# Antibody Fv variants against a DUF4406 domain-containing protein

The target was a DUF4406 domain-containing protein from Bacillota, possibly a single domain of it. The site spanned helices, strands and the C-terminal tail, combining hydrophobic and charged residues. All complexes were modeled, and all binding outcomes were predicted from them rather than measured.

Target sequence: MKVYLAGKITGDPNYREKFAAAVKKLEERAGVTVISPAVTPEGLKKADYMRICFAMLESADAAVFLPDWEDSPGAQLEKHWCEYVGKKMVFLMEGAE

Starting Fv: VH: EVQLVQSGAEVKKPGSSVKVSCKASGYTFTDYAMHWVRQAPGQGLEWIGEINPVFEIAKYNQKFKDRATLTVDKSTSTAYMELSSLRSEDTAVYYCARLLVKYHYHVLDVWGQGTLVTVSS VL: DIQMTQSPSSVSASVGDRVTITCKASQSVGGRLAWYQQKPGKSPKLLIYKGNNRASGVPSRFSDSGSGTDFTLTISSLQPEDFATYFCQQSRRPPFTFGGGTKVEIK

Co-folded model of the target and the binder:
């Protein structure tokens, strides 16, 4: 099962650690592969980021939204896309086990 | 038709445990998180927790974290809530409810019929 | 935890009356608020959520208003089937707390 992570990157100085922790937690489940936008190069234009991230999202079986996704305009776009095309969504809460 | 059908009423002694089942039908079980809510007699509603059926990740109300365990069985489309170390104040009707996420709204759109758990000496 | 304070705790009303129920959050929940109806001996039922988003089969006499911390459910003309207990719930931050309930009784 392939999953795409959606959450705040721009404006979060600790986004690499946040996404890495989420990857580790999700990949503890058997058969789960995480596609993380945190590997995308810095310094790209917003449109280029979104183009790349939508390709990652389309390649996934489901989207997983980090607790701060509502603070990210990009993650909000990805959430609206998932609703439109019927892609499965999972919303993580802080401290979820 | 979407339905959540819960297990029957239970009478328990203090210090024991209870496990309530909630069988889902009429929809894809892994598409929706399951919530658990209780209502003591004559009282309001109290949120116990949520379980994600895809990853089996649960979030608990801190009040219940040491005593409640939420699980799922994907093969039978059934959610479970276990509450241990029961006390008389745990006497309540326990509900499962399906979480619908629509835009920015998170709502419990379908509820089980409820399971009365009575804890008495 | 976000505390949800609901008032009044009960109201006696006649068929045709306008009923207003308020729900106040201890901190902002934005628009993450929903209302549930519970009839005696029954499970709660989703009624309406922020922006006048009525659940299937809920008549237009039910409306909601407010944002942030202060929310209102209004029944514009009370009908016999509306005698029930009403609960608000916030879904901004866990635990997803409910208001204490408002029992609407026949006068």
């Amino acid at each position: 099962m392939k999953v795409y992570l959606a959450g705040k990157i721009t404006g979060d100085p600790n986004y690499r650690e946040k996404f890495a922790a989420a990857v580790k937690k999700l990949e503890e489940r058997a058969g789960v592969t995480v596609i993380s936008p945190a590997v995308t190069p810095e310094g790209l234009k917003k449109a280029d980021y979104m183009r790349i991230c939508f390709a990652m999202l389309e390649s996934a079986d489901a989207a997983v939204f980090l607790p701060d996704w509502e603070d990210s305009p990009g993650a909000q776009l990805e959430k609206h896309w998932c609703e439109y095309v019927g892609k499965k969504m999972v919303f993580l809460m802080e401290g979820a086990e | 038709e979407v339905q959540l059908v819960q297990s029957g009423a239970e009478v328990k002694k203090p210090g024991s445990s209870v496990k309530v089942s909630c069988k889902a039908s009429g929809y894809t079980f892994t598409d929706y998180a399951m919530h658990w809510v209780r209502q003591a007699p004559g009282q309001g509603l109290e949120w116990i927790g949520e379980i994600n059926p895809v990853f089996e990740i649960a979030k608990y109300n801190q009040k219940f974290k040491d005593r409640a365990t939420l699980t799922v069985d994907k093969s039978t489309s059934t959610a479970y809530m276990e509450l241990s170390s029961l006390r008389s104040e745990d006497t309540a009707v326990y509900y499962c409810a399906r979480l619908l996420v629509k835009y920015h709204y998170h709502v419990l759109d379908v509820w089980g019929q409820g399971t009365l758990v009575t804890v008495s000496s | 935890d976000i505390q949800m304070t609901q008032s009044p705790s009960s109201v006696s009303a006649s068929v045709g009356d306008r009923v207003t129920i308020t729900c106040k959050a201890s901190q902002s929940v934005g628009g993450r608020l929903a209302w549930y109806q519970q009839k005696p001996g029954k499970s709660p039922k989703l009624l309406i959520y922020k922006g006048n988003n009525r659940a299937s089969g809920v008549p237009s006499r039910f409306s909601d208003s407010g944002s942030g911390t202060d929310f209102t459910l209004t029944i514009s003309s009370l009908q016999p089937e509306d005698f029930a207990t009403y609960f608000c719930q916030q879904s901004r931050r866990p635990p997803f707390t409910f208001g204490g309930g408002t029992k609407v009784e026949i006068k």

Binder residues carry the prefix H: (heavy) or L: (light), and target residues have none. Numbering is sequential along each chain.

Initially, H:F55 in CDR-H2 lay against V3, L26, V32, V64 and V90, while CDR-H1 engaged K88. CDR-H3 reached K79, E83 and F91. Two light-chain arginines paired with E70, and both chains contacted M93. Each variant was built on and compared with the baseline, the best design at that point.

## H:T30V

Following H:T30V, predicted binding was reduced. Threonine had hydrogen-bonded to K88, and the variant could not be placed reliably. Valine is similar in size but has no hydroxyl, suggesting that this bond mattered.

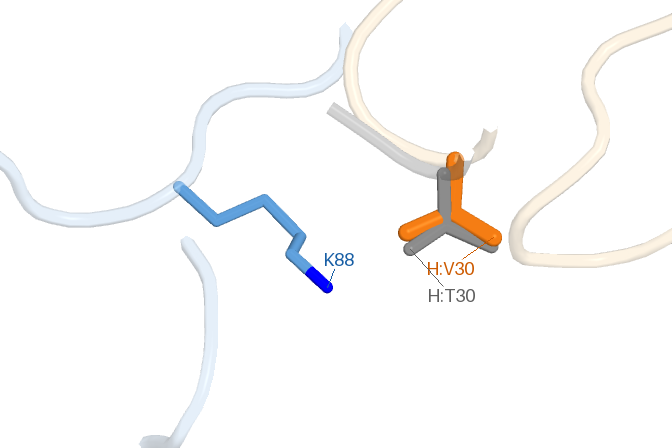
H:T30V near K88, with the old side chain gray, the new one orange and the target blue. Only one of the repeated predictions is pictured each time, with dashes for its possible hydrogen bonds; the discussion ignores those that don't recur across predictions.

## H:D31I and H:A58L

Modeling suggested that H:D31I with H:A58L greatly loosened binding. H:D31 had formed a salt bridge with K88, and H:A58 a backbone hydrogen bond with E97. No dependable pose emerged. Charge loss was a plausible cause, but the mutations were not separated.

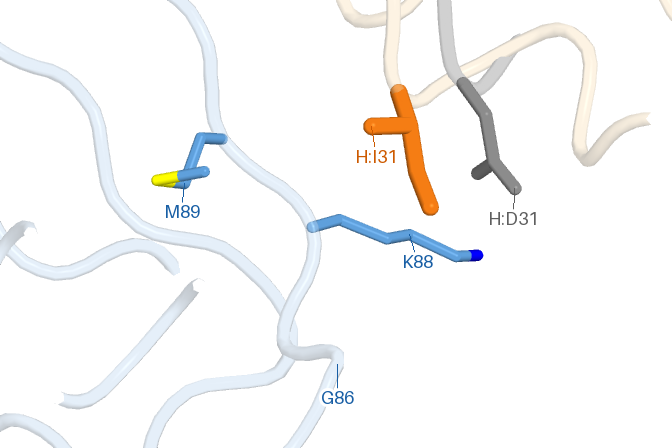
H:D31I beside G86, K88 and M89.

## H:N52P

For H:N52P, predicted affinity was sharply down. Asparagine had only grazed V90, so contacts did not explain the result, and the new pose was uncertain. Proline may have distorted the CDR-H2 backbone.

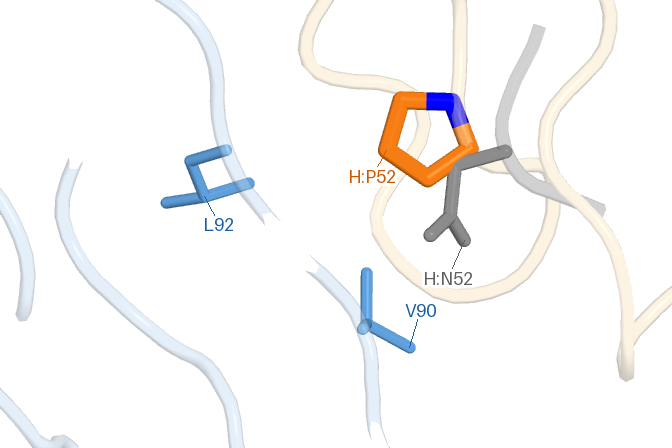
H:N52P beside V90 and L92.

## H:Y103F

Under H:Y103F, predicted affinity held about steady. Phenylalanine kept the backbone hydrogen bonds to K79 and E83, still lay against E83 and also touched H80. The hydroxyl appeared dispensable in this setting, and the baseline retained tyrosine.

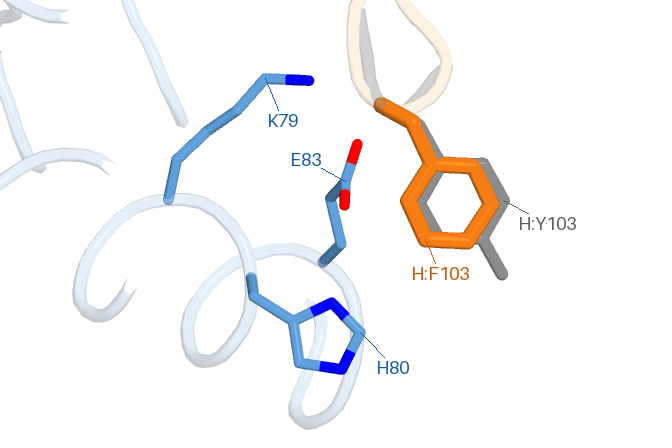
H:Y103F with K79, H80 and E83.

## H:N52L and H:F55L

Following H:N52L and H:F55L, computed binding was reduced, with no clear binding geometry. Leucine may have filled the hydrophobic patch less fully than the H:F55 ring, although replacing H:N52 near V90 could also have contributed.

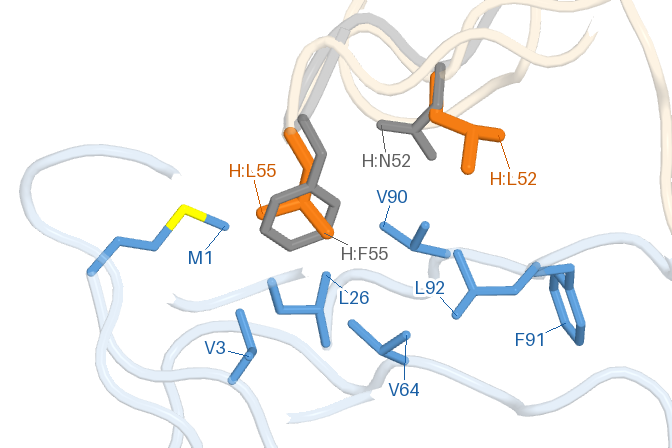
H:F55L and H:N52L amid target residues including V3, L26, V64 and V90.

## H:I57Y

The model suggested that H:I57Y loosened binding. Isoleucine had nestled among K25, R29, A96 and E97. Tyrosine was perhaps too bulky for this space between helix and tail, though its placement remained unresolved.

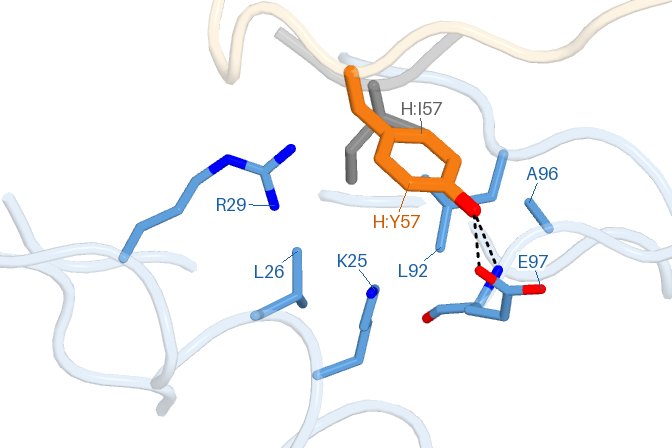
H:I57Y with target residues including K25, R29, A96 and E97.

## H:D31N and H:F55W

With H:D31N and H:F55W, predicted affinity was far lower. Asparagine lacks the charge that had paired with K88, and tryptophan may have crowded the patch occupied by phenylalanine. The pose was unreliable, and either mutation could have been responsible.

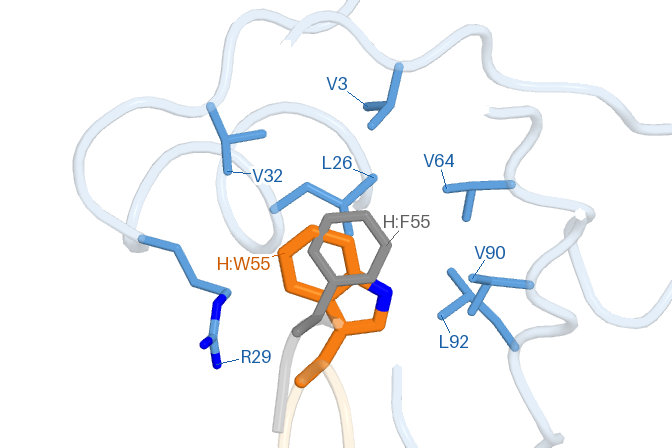
H:F55W with target residues including V3, L26, V32, V64 and V90.

## H:D31Y

Under H:D31Y, expected affinity went down steeply, and no convincing complex was obtained. Isoleucine, asparagine and tyrosine here had all accompanied large losses, pointing to the K88 salt bridge as the shared missing feature.

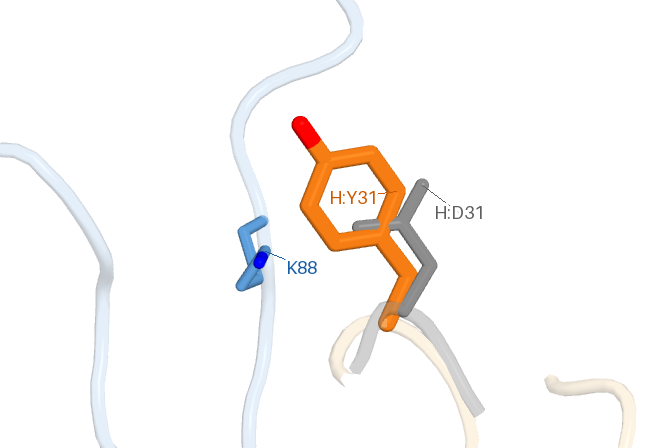
H:D31Y near K88, with the variant laid onto the earlier design's pose.

## H:H106Y

Following H:H106Y, predicted binding was enhanced, and the variant became the baseline. Tyrosine preserved histidine's contact with F91 and added a hydrogen bond to W69, probably through its longer reach. Elsewhere, H:W47 gained packing against M93, H:H104 against Q76 and L:R32 against E70.

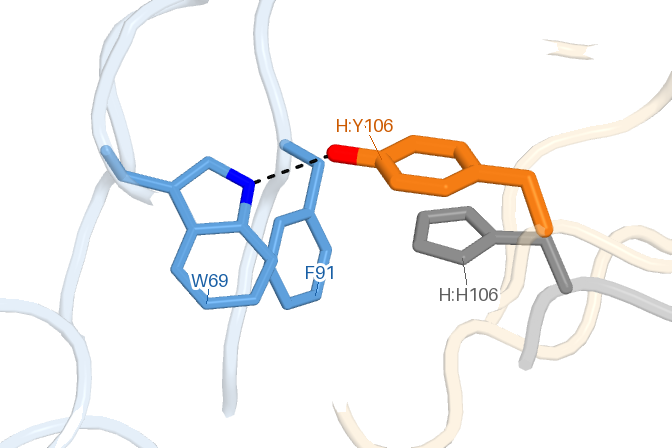
H:H106Y with W69 and F91.

## H:V107E and L:R32N

Modeling indicated that H:V107E with L:R32N greatly loosened binding, leaving the pose undetermined. L:R32 had formed a salt bridge with E70, which asparagine cannot replace. H:V107 had no consistent target contact, but a charge there might have disturbed CDR-H3.

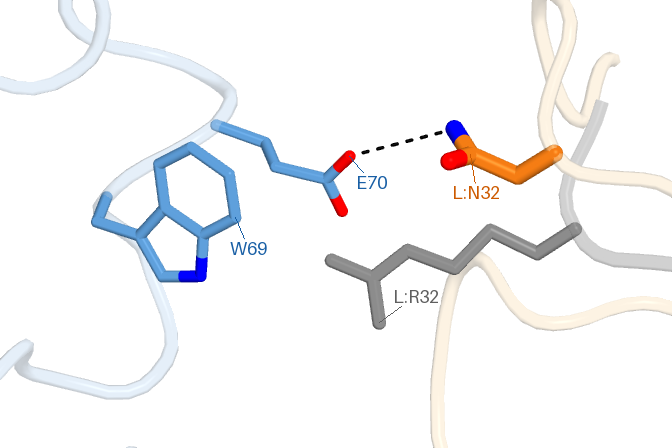
L:R32N with W69 and E70.

## H:F55D

For H:F55D, computed affinity was sharply down, and the binder had no well-defined position. Aspartate offered a small, charged group to the hydrophobic patch. Together with the leucine and tryptophan variants, this suggested that both nonpolar character and fit mattered.

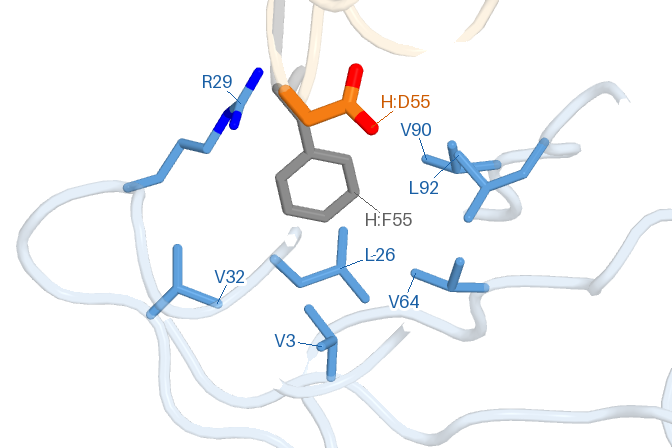
H:F55D laid onto the earlier design's pose, near V3, L26, V32, V64 and V90.

## H:H104N and L:P94Q

Under H:H104N and L:P94Q, predicted affinity held roughly steady, and neither was retained. H:N104 kept contact with E70 and traded Q76 for W69. L:Q94 kept M93 and added backbone hydrogen bonds with E94 and A96. However, H:W47 and H:E50 lost M93, so gains and losses may have canceled.

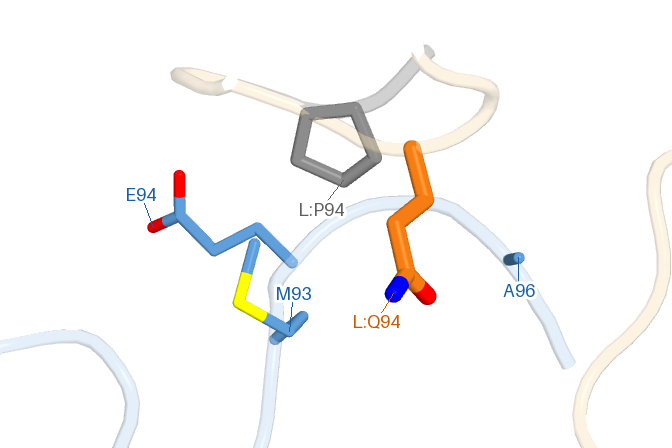
L:P94Q with M93, E94 and A96.

## H:K59D

Following H:K59D, modeled binding was reduced. Lysine had rested against M93, E94 and A96 and hydrogen-bonded to the E94 backbone, whereas aspartate only brushed K25 and M93. Neighboring H:I57 and H:A58 also lost tail contacts. A short, negative side chain probably suited this acidic tail poorly.

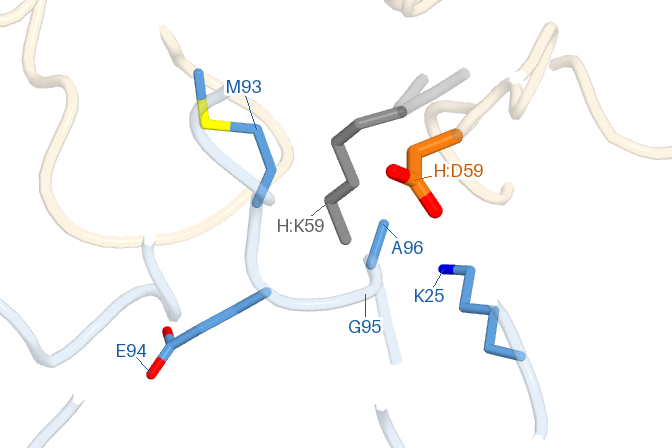
H:K59D with K25, M93, E94, G95 and A96.

## H:A58Y and L:F96I

The modeled complex suggested that H:A58Y with L:F96I tightened binding, and both entered the baseline. H:Y58 kept the backbone hydrogen bond with E97 and added packing against it, while L:I96 maintained contact with M93. Nearby CDR-H2 residues gained contacts with V90, L92 and G95, although H:K59 lost its hydrogen bond. Broader coverage of the tail may have helped, but neither mutation was tested alone.

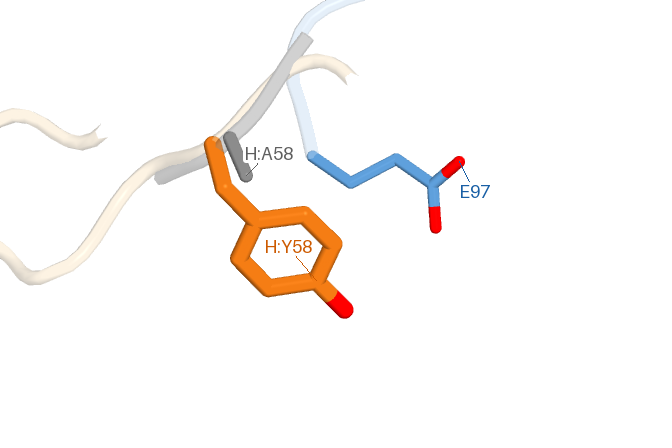
H:A58Y beside E97.

## H:E56G and L:P94G

With H:E56G and L:P94G, predicted affinity was far lower. H:G56 lost a marginal contact with R29, and L:G94 exchanged packing against M93 and E94 for a backbone hydrogen bond with E94. Despite new polar contacts elsewhere, H:E50 lost M93, H:F55 lost L26 and H:I57 lost A96. Either glycine may have made its loop too flexible.

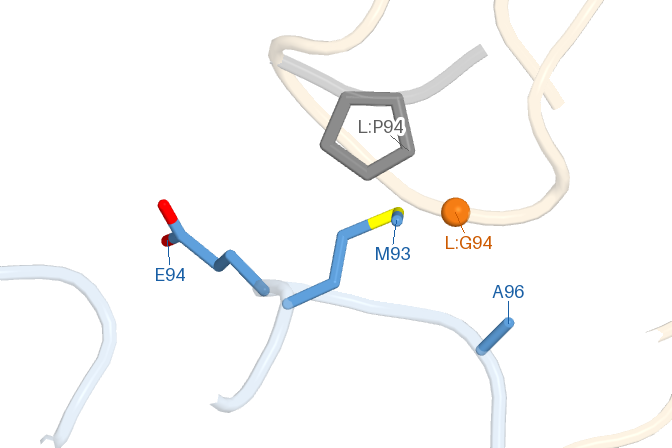
L:P94G with M93, E94 and A96.

## H:K102G and L:I96F

Under H:K102G and L:I96F, predicted affinity went up, and both were carried forward. Lysine had only skimmed K79, and glycine lightly touched W69, E70 and K79. The restored L:F96 still met M93. H:Y103 gained Q76 and H:H104 a backbone hydrogen bond to E70, while the H:H104–Q76, H:Y106–F91 and L:R92–E70 contacts disappeared. Removing a positive charge near K79 may have helped, though that effect was not isolated.

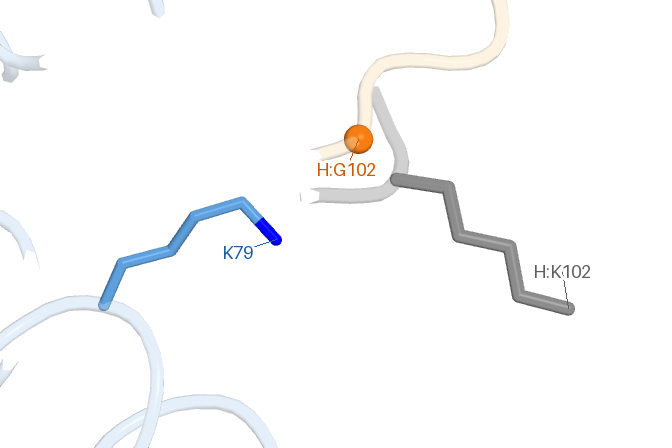
H:K102G beside K79.

## H:H104G

Following H:H104G, predicted binding was enhanced, and the mutation was kept. Glycine preserved the backbone hydrogen bond to E70. H:V101 gained one to K79, and H:Y103 settled against W69 and K79. Removing the side chain, which the earlier asparagine had only made smaller, may have let CDR-H3 sit closer.

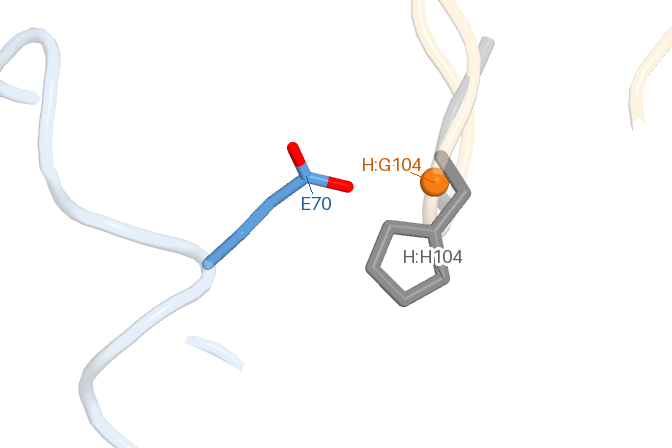
H:H104G beside E70.

## Combined H:A58Y, H:K102G, H:H104G and H:H106Y

The best design carried these four mutations and ranked far above the start in predicted binding, with a confidently modeled interface.

Final Fv: VH: EVQLVQSGAEVKKPGSSVKVSCKASGYTFTDYAMHWVRQAPGQGLEWIGEINPVFEIYKYNQKFKDRATLTVDKSTSTAYMELSSLRSEDTAVYYCARLLVGYGYYVLDVWGQGTLVTVSS VL: DIQMTQSPSSVSASVGDRVTITCKASQSVGGRLAWYQQKPGKSPKLLIYKGNNRASGVPSRFSDSGSGTDFTLTISSLQPEDFATYFCQQSRRPPFTFGGGTKVEIK

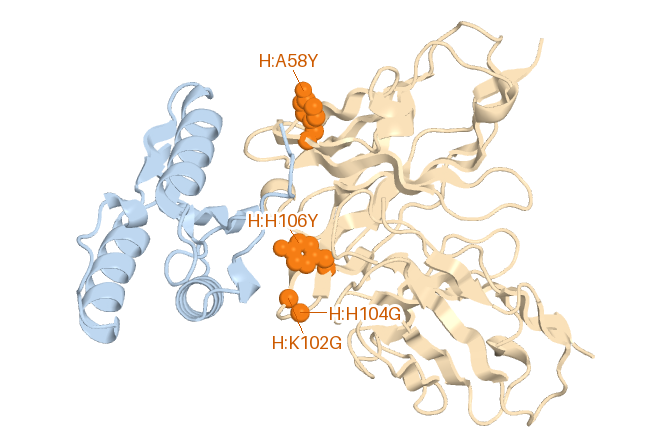
The final complex, with the target pale blue, the binder pale orange and side chains differing from the start as orange spheres.

## What the target wanted from a binder

The predictions favored phenylalanine at H:55 for the hydrophobic patch, with a hydroxyl at H:30 and a carboxylate at H:31 facing K88. Along the tail, they favored isoleucine at H:57 and a long, positive side chain at H:59. Support for tyrosine at H:58 and for arginine at L:32, opposite E70, came only from paired mutations. Nonpolar L:P94 and L:F96 covered M93, although neither was shown to be essential.

In CDR-H3, the models favored an aromatic ring at H:103, tyrosine at H:106 to reach W69, and glycine at H:104 and possibly H:102. They disfavored losing the polar partners of K88, placing acidic residues at H:55 or H:59, and introducing proline at H:52, a bulky ring at H:57 or glycines at H:56 and L:94 together.